The target is a cold shock domain-containing protein from Bradyrhizobium.

Target sequence: MTKIGEVKSWNDERGFGFLRVDGYDIFCHASALPRGTTKLQVGVHVGFEVGINERTGKPMATNVRRIVANQLPVYSRPRPPDRRGVCRRGFTLGACHQ

Starting nanobody, numbered sequentially along the chain: QVQLQESGGGLVQAGGSLRLSCAASGNILHSIFNGWYRQAPGKEREFVAAILGDGGTKYADSVKGRFTISRDNAKNTVYLQMNSLKPEDTAVYYCASGLLTYWGQGTQVTVSS

Computed backbone of the complex, before any changes:
Amino acid sequence: MTKIGEVKSWNDERGFGFLRVDGYDIFCHASALPRGTTKLQVGVHVGFEVGINERTGKPMATNVRRIVANQLPVYSRPRPPDRRGVCRRGFTLGACHQ
Amino acid sequence: QVQLQESGGGLVQAGGSLRLSCAASGNILHSIFNGWYRQAPGKEREFVAAILGDGGTKYADSVKGRFTISRDNAKNTVYLQMNSLKPEDTAVYYCASGLLTYWGQGTQVTVSS
């Protein structure tokens, strides 16, 4: 079953990070990323499955892939500017802040 | 906060059975990952069994075919049915939830020969 999580942290030197899903953090190793991808940026949304590390029995993210914007729940998408071109209080990308 | 309470441990003769229960005080955590781990004296804690949000299960090789993990979402409880118990199964059994964020206090299982 595919879960959607947000990258909370990434340690590039050690090759792992944590994804926030349903209020909890799940471990994500670089080996779970698509070929050619060695790290994730904090704040990016990804799809993944919950797997188990066979050696340790601990849960970890598997089959991690970037989620395109139209697949996110509406409240997780970056909010576009108001149609008048002004910021609104709260979350913004780009031109202004609250 | 989630609180976990194990029960069902005890003393049992080799070849016997026990059913452990792990009751949780929060329903959001039961949908992602629930696991059982055990720790024998002088050893590191080791994985026993897990049930995922989709109902998929995983077992340590040492318990496959003898132990069964299950979950009752309505009761917010995870179970470990342990059959054909061996003295090597003697340990404190812990349940974990919230992607290993929350742990119970453990329940002792002792298998006599």
């Amino acid at each position: 079953m595919t879960k959607i999580g947000e990258v909370k942290s990434w340690n590039d030197e050690r090759g792992f990070g944590f994804l926030r899903v349903d209020g909890y953090d799940i471990f994500c190793h670089a080996s779970a990323l698509p070929r050619g991808t060695t790290k994730l940026q904090v704040g990016v949304h990804v799809g993944f499955e919950v797997g188990i590390n066979e050696r340790t029995g601990k849960p970890m993210a598997t089959n991690v892939r970037r989620i395109v914007a139209n697949q996110l729940p509406v409240y997780s998408r970056p909010r576009p500017p108001d149609r008048r071109g002004v910021c609104r209080r709260g979350f913004t990308l780009g031109a202004c802040h609250q | 906060q989630v609180q976990l309470q194990e029960s069902g441990g005890g003393l049992v003769q080799a070849g016997g059975s026990l059913r452990l229960s792990c009751a949780a005080s929060g329903n959001i955590l039961h949908s992602i990952f629930n696991g059982w781990y055990r720790q024998a004296p002088g050893k590191e804690r080791e994985f026993v069994a897990a049930i995922l949000g989709d109902g998929g299960t995983k077992y340590a090789d040492s318990v496959k075919g003898r132990f069964t993990i299950s979950r009752d979402n309505a009761k917010n409880t995870v179970y470990l049915q342990m059959n054909s118990l061996k003295p090597e199964d003697t340990a404190v059994y812990y349940c974990a939830s919230g992607l290993l964020t929350y742990w119970g206090q453990g329940t002792q299982v002792t298998v006599s020969s």

All structures and outcomes here are computed, so statements about binding describe modelled interfaces that no experiment has tested.

## Step 1: positions 33 and 54

F33->G + D54->S gives a far poorer predicted binder than the starting design, which remains the baseline. In that design, F33 in CDR1 rests against the target's I52 and P59, while D54 in CDR2 touches the target's M1 and hydrogen-bonds to its backbone. The variant cannot be placed reliably on the target. Glycine removes an entire ring from a hydrophobic contact, a plausible cause, though serine may also contribute.

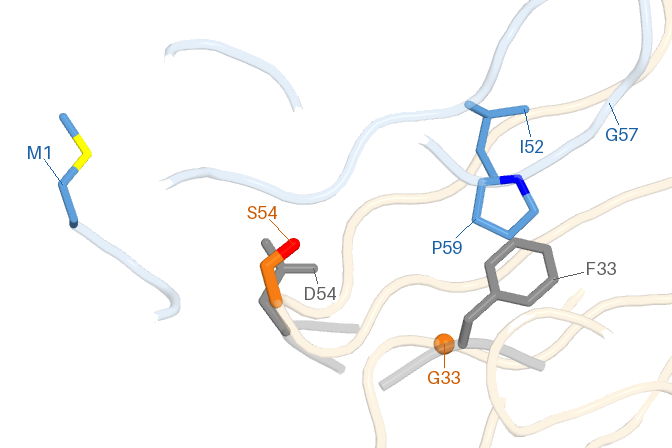
F33->G + D54->S near the target's M1, I52 and P59, with old side chains in gray, new ones in orange and target residues in blue. In every panel, a dashed line is a polar contact in that particular model; the text follows the consensus of the predictions, so the two can differ.

## Step 2: position 53

With G53->P, the nanobody is expected to be a stronger binder. The CDR2 glycine has no consistent contact, whereas proline lies against the target's M1, K3 and V50. Its ring adds a compact nonpolar surface and may also stiffen the loop. This apparently outweighs two losses: the binder's L52 no longer packs against target V50, and its D54 gives up the hydrogen bond to M1. P53 joins the baseline.

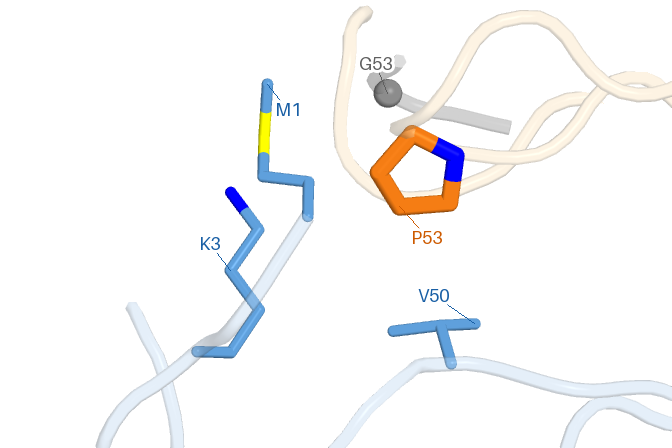
G53->P beside the target's M1, K3 and V50.

## Step 3: positions 32 and 58

I32->L + K58->R makes a better predicted binder, and both mutations are carried forward. In CDR1, residue 32 trades contact with the target's V21 for its Y24. In CDR2, arginine does what lysine did, lying along target I52 and forming a salt bridge with target E54. The framework's Y37 loses some packing against target G57. Both substitutions preserve the side chain's character, and the contacts do not reveal which one helps.

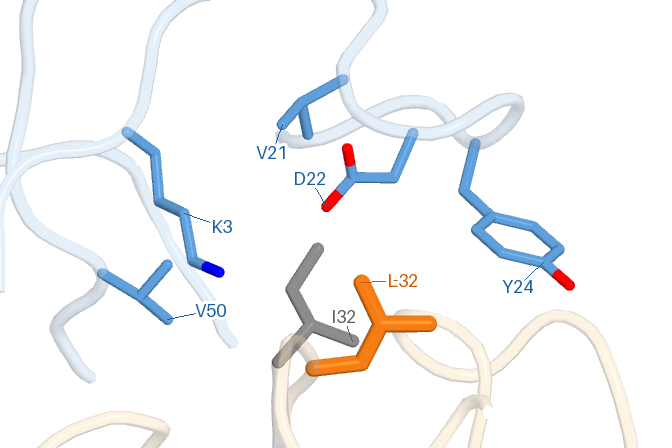
I32->L with the target's K3, V21, Y24 and V50.

## Step 4: positions 53 and 98

P53->F + G98->F is expected to be a much weaker binder, so the baseline stands. Before the change, P53 sits against the target's K3 and V50, and G98 in CDR3 only grazes its Y24. Afterwards, the model finds no convincing binding arrangement. Two large rings replace two small residues, so crowding is a reasonable guess, but it could arise at either site.

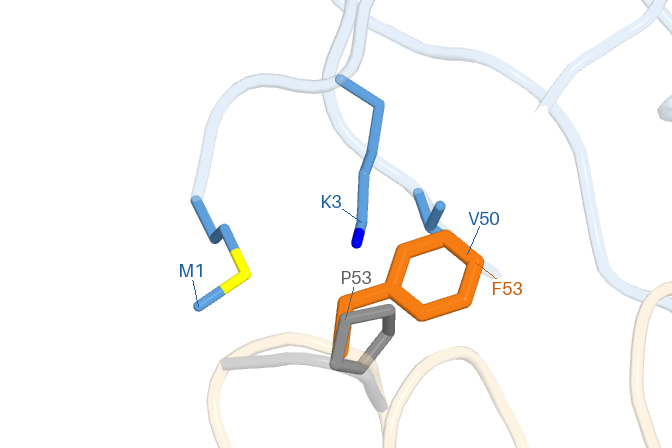
P53->F, superimposed on the baseline pose, near the target's M1, K3 and V50.

## Step 5: position 54

D54->Y yields a poorer predicted binder and is not kept. The binder's aspartate by now only brushes the target's M1, while tyrosine packs against that residue and hydrogen-bonds to its backbone. These added contacts do not explain the outcome. M1 lies at the end of the target chain, where a residue is often mobile and may offer little to hold on to.

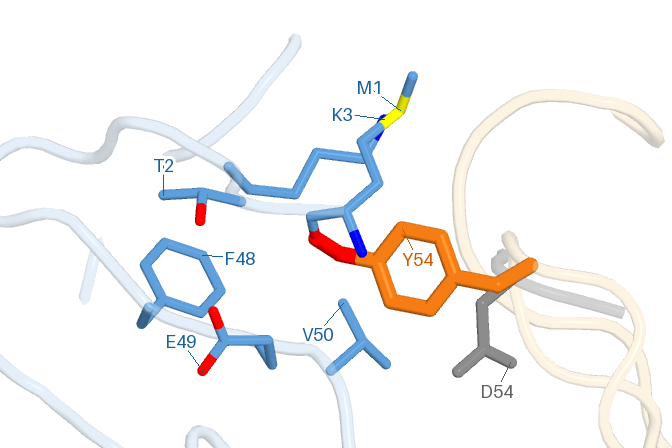
D54->Y with the target's M1, T2, K3 and V50.

## Step 6: position 53

A far poorer predicted binder results from P53->W, and proline stays. Tryptophan touches the target's M1 and K3 but loses the contact that proline makes with V50. Because this mutation comes alone, it shows that extra hydrophobic bulk is not enough here. Proline's small ring, or the shape it imposes on the backbone, probably suits the site better, which would also fit the phenylalanine result in step 4.

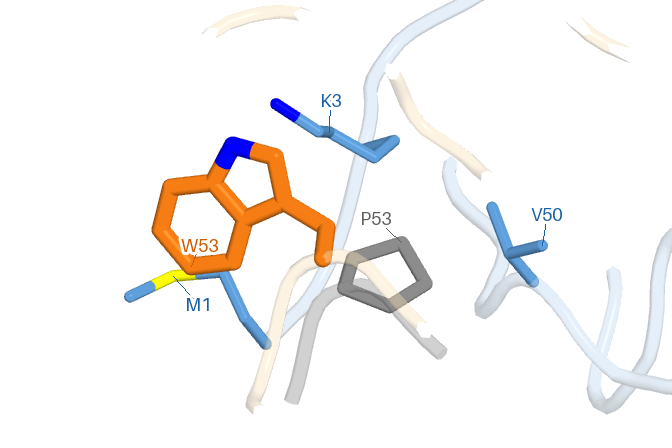
P53->W next to the target's M1, K3 and V50.

## Step 7: positions 28 and 102

After I28->F + Y102->G, the design is expected to be a much weaker binder, and neither mutation is retained. In the baseline, I28 in CDR1 and Y102 in CDR3 both lean on the target's Y24. Phenylalanine scarcely reaches it, and glycine makes no lasting contact. The binder's L99 picks up target D25, but this seems poor compensation for loosening two contacts with one aromatic ring.

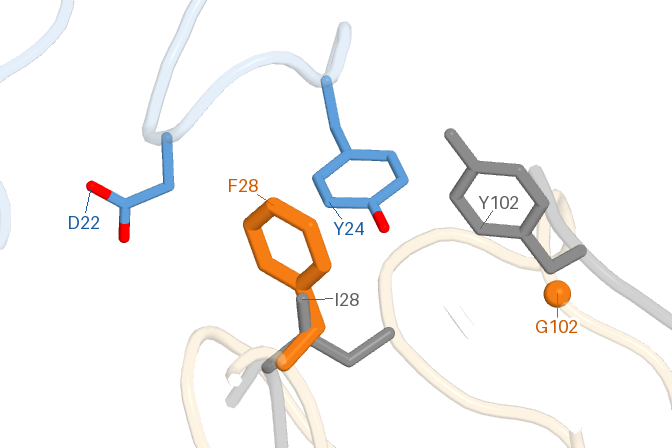
I28->F + Y102->G around the target's D22 and Y24.

## Step 8: positions 34 and 98

N34->D + G98->L is expected to be a stronger binder and becomes the baseline. Residue 34 in CDR1 has no stable target contact in either form. Leucine at 98 turns a glancing touch on the target's Y24 into real packing, while the framework's F47 loses contact with target T56. Covering more of the tyrosine ring is the most visible explanation, although an indirect effect of D34 cannot be excluded.

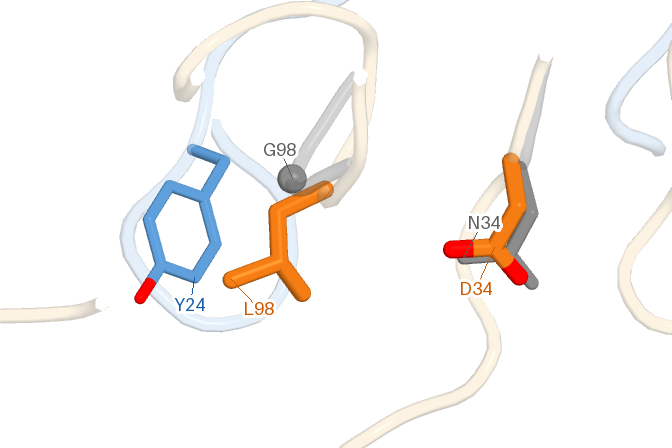
N34->D + G98->L, shown with the target's Y24.

## Step 9: positions 33 and 99

The pair F33->E + L99->W produces a far poorer predicted binder and is dropped. In the baseline, F33 covers the target's V50, I52 and P59, and L99 in CDR3 covers its Y24, I26 and P59. No trustworthy complex emerges for the variant. Glutamate would put a charge on a hydrophobic patch, and tryptophan may be too large for leucine's space. Either could be enough.

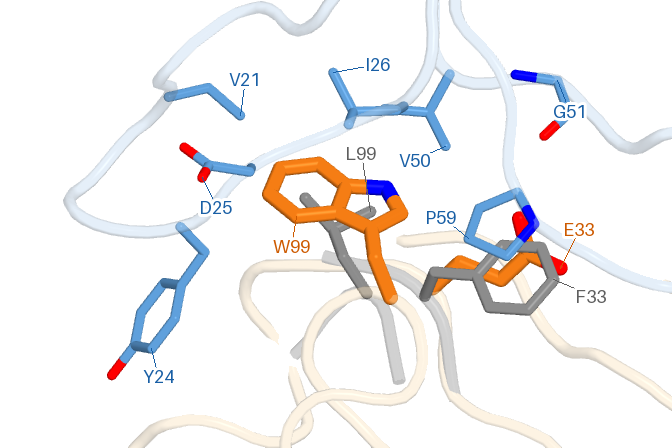
F33->E + L99->W, overlaid on the baseline pose, with the target's Y24, I26, V50 and P59.

## Step 10: positions 58 and 100

R58->F + L100->R leaves the nanobody a much poorer predicted binder, so the baseline is unchanged. The binder's R58 normally pairs with target E54 and lies along I52, while L100 in CDR3 rests on the target's K58 and P59. The variant's placement is uncertain. Phenylalanine cannot form the salt bridge, and arginine at 100 would bring a positive charge close to the target's lysine.

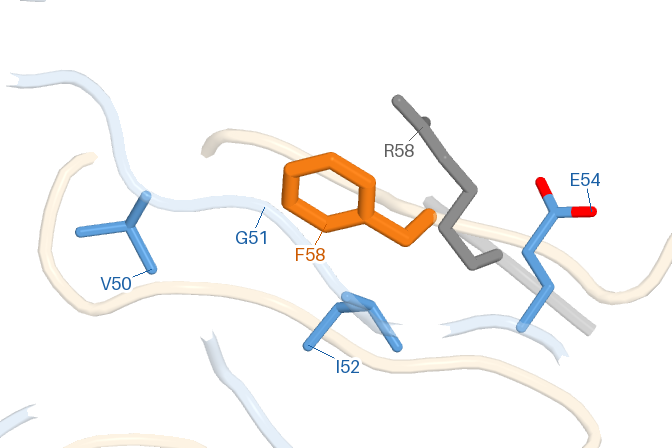
R58->F near the target's V50, I52 and E54.

## Step 11: positions 99 and 102

With L99->I + Y102->G, the design is expected to be a far weaker binder and is set aside. Isoleucine keeps the target's Y24 but loses I26 and P59, and G102 again loses Y24. The binder's L98 takes up I26 and P59, yet its L100 leaves P59, its T101 leaves Y24, and its R58 loses the salt bridge. This suggests that CDR3 resettles less favorably. Y102->G is shared with step 7, which makes it a suspect, but neither step isolates it.

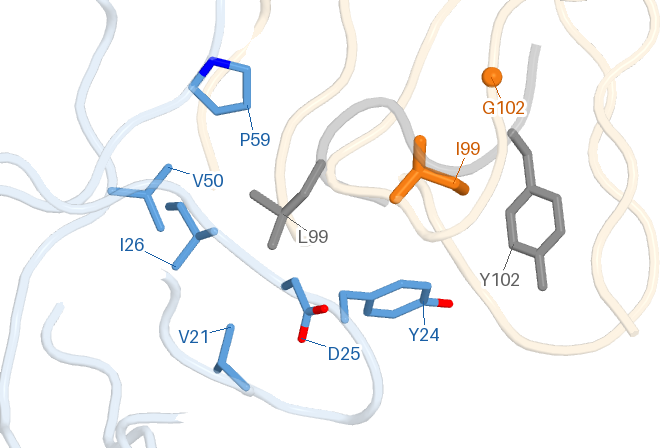
L99->I + Y102->G with the target's Y24, I26 and P59.

## Step 12: positions 52 and 54

L52->R + D54->E is a far poorer predicted binder, and the baseline holds. Both CDR2 residues make only marginal contact beforehand, L52 with the target's V50 and G51, and D54 with its M1. The variant has no dependable pose, and the loss of such light contacts hardly explains that. One possibility is that a long, charged arginine fits badly beside the target's nonpolar strand.

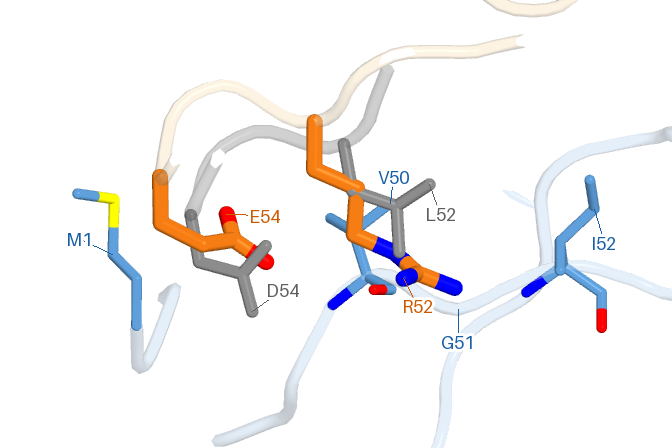
L52->R + D54->E, placed on the baseline pose, beside the target's M1, V50, G51 and I52.

## Step 13: positions 58 and 99

R58->N + L99->E is expected to be a much weaker binder and is discarded. The model cannot settle on a complex. Asparagine is short and neutral, so it cannot reproduce arginine's salt bridge to target E54. Glutamate places a carboxylate where leucine meets the target's Y24, I26 and P59. Burying a charge without a partner is usually costly, though the two effects cannot be separated here.

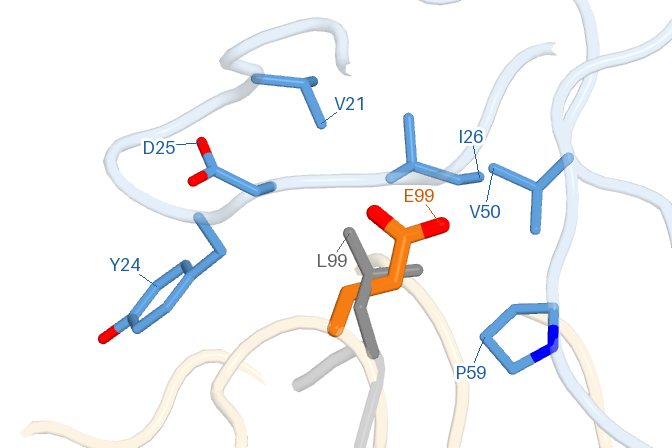
L99->E, superimposed on the baseline pose, among the target's Y24, I26 and P59.

## Step 14: positions 54 and 100

D54->E + L100->V gives a poorer predicted binder, and neither mutation is adopted. The binder's residue 54 skims target M1 both before and after. Valine keeps the target's P59 but no longer reaches its K58, and the binder's L32 loses a contact it has in the baseline with target K3. Leucine's extra length may matter because it can lie against the hydrocarbon part of the lysine.

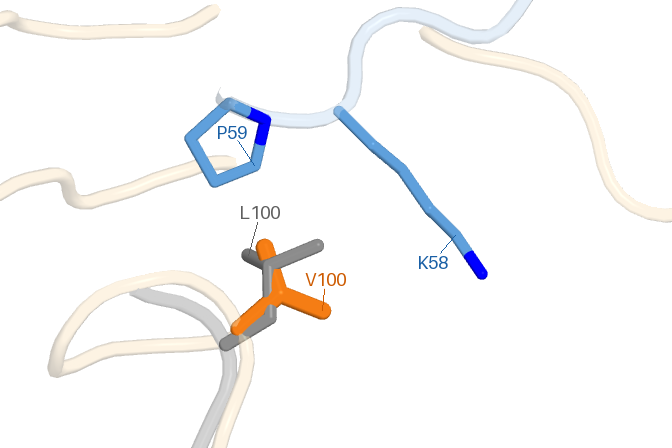
L100->V beside the target's K58 and P59.

## Step 15: positions 58 and 102

R58->L + Y102->P is expected to be a far weaker binder, leaving the baseline in place. No reliable arrangement is found. Leucine could in principle still touch target I52, but it cannot pair with target E54. Proline removes the aromatic ring that meets target Y24 and may distort the end of CDR3. As in steps 10 and 13, losing the positive charge at 58 accompanies a large setback, always alongside a second mutation.

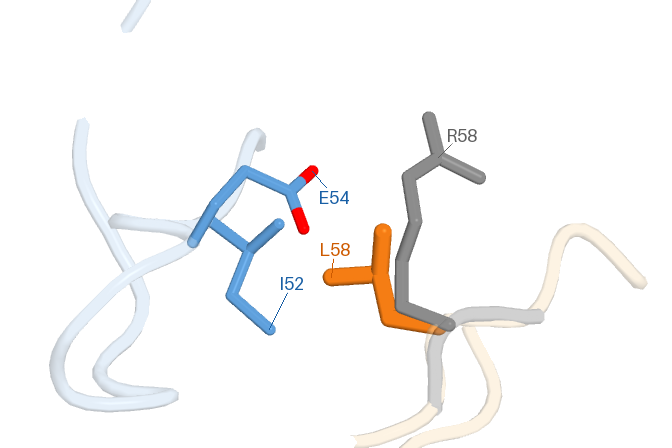
R58->L, overlaid on the baseline pose, with the target's I52 and E54.

## Step 16: positions 33 and 54

A much poorer predicted binder comes from F33->V + D54->N, which is not carried forward. Valine retains only the target's P59, giving up V50 and I52, while asparagine brushes M1 as aspartate did. The binder's L52 gains target I52, and its F47 and R58 gain packing on target E54, but its L32 and L100 lose target K3 and K58, respectively. Valine is probably too small to span the patch that phenylalanine covers.

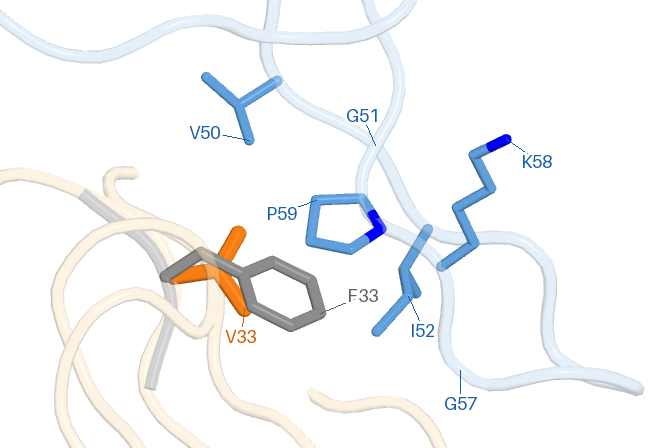
F33->V with the target's V50, I52 and P59.

## The resulting design

The best design is the baseline from step 8, carrying I32->L + N34->D + G53->P + K58->R + G98->L. It is expected to be a far stronger binder than the starting nanobody, and its interface is modelled with confidence.

Final sequence: QVQLQESGGGLVQAGGSLRLSCAASGNILHSLFDGWYRQAPGKEREFVAAILPDGGTRYADSVKGRFTISRDNAKNTVYLQMNSLKPEDTAVYYCASLLLTYWGQGTQVTVSS

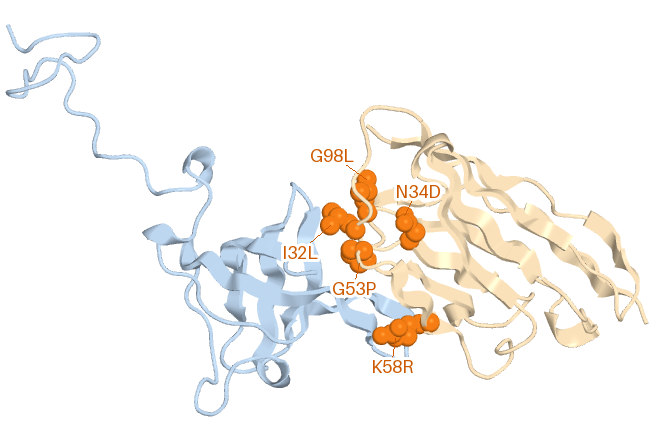
The final complex, with the target in pale blue, the binder in pale orange and side chains that differ from the start as orange spheres.

## What this target wants

The predictions favor close coverage of a largely hydrophobic surface formed by the target's Y24, I26, V50, I52 and P59. At its center, the binder needs a broad nonpolar side chain at 33, with phenylalanine favored, and leucine at 99. CDR3 surrounds target Y24 with L98, L99, T101 and Y102, while L100 reaches the target's K58 and P59.

Around this core, the models favor compact proline at binder position 53, against target K3 and V50, with L32 also touching K3. Position 58 appears to want a long, positive side chain that lies along target I52 and pairs with target E54. The framework contributes too: Y37 hydrogen-bonds to the backbone of target G57, and F47 rests on target I52 and G57.

The predictions argue against large aromatics at binder position 53 and tyrosine at 54, despite its added contacts with target M1. On evidence from paired mutations, they also disfavor shrinking F33 or L100, removing the ring at 102, neutralizing 58, and putting charges at 33, 52, 99 or 100. Overall, they favor moderately sized nonpolar side chains that fill gaps while preserving the central packing and the salt bridge.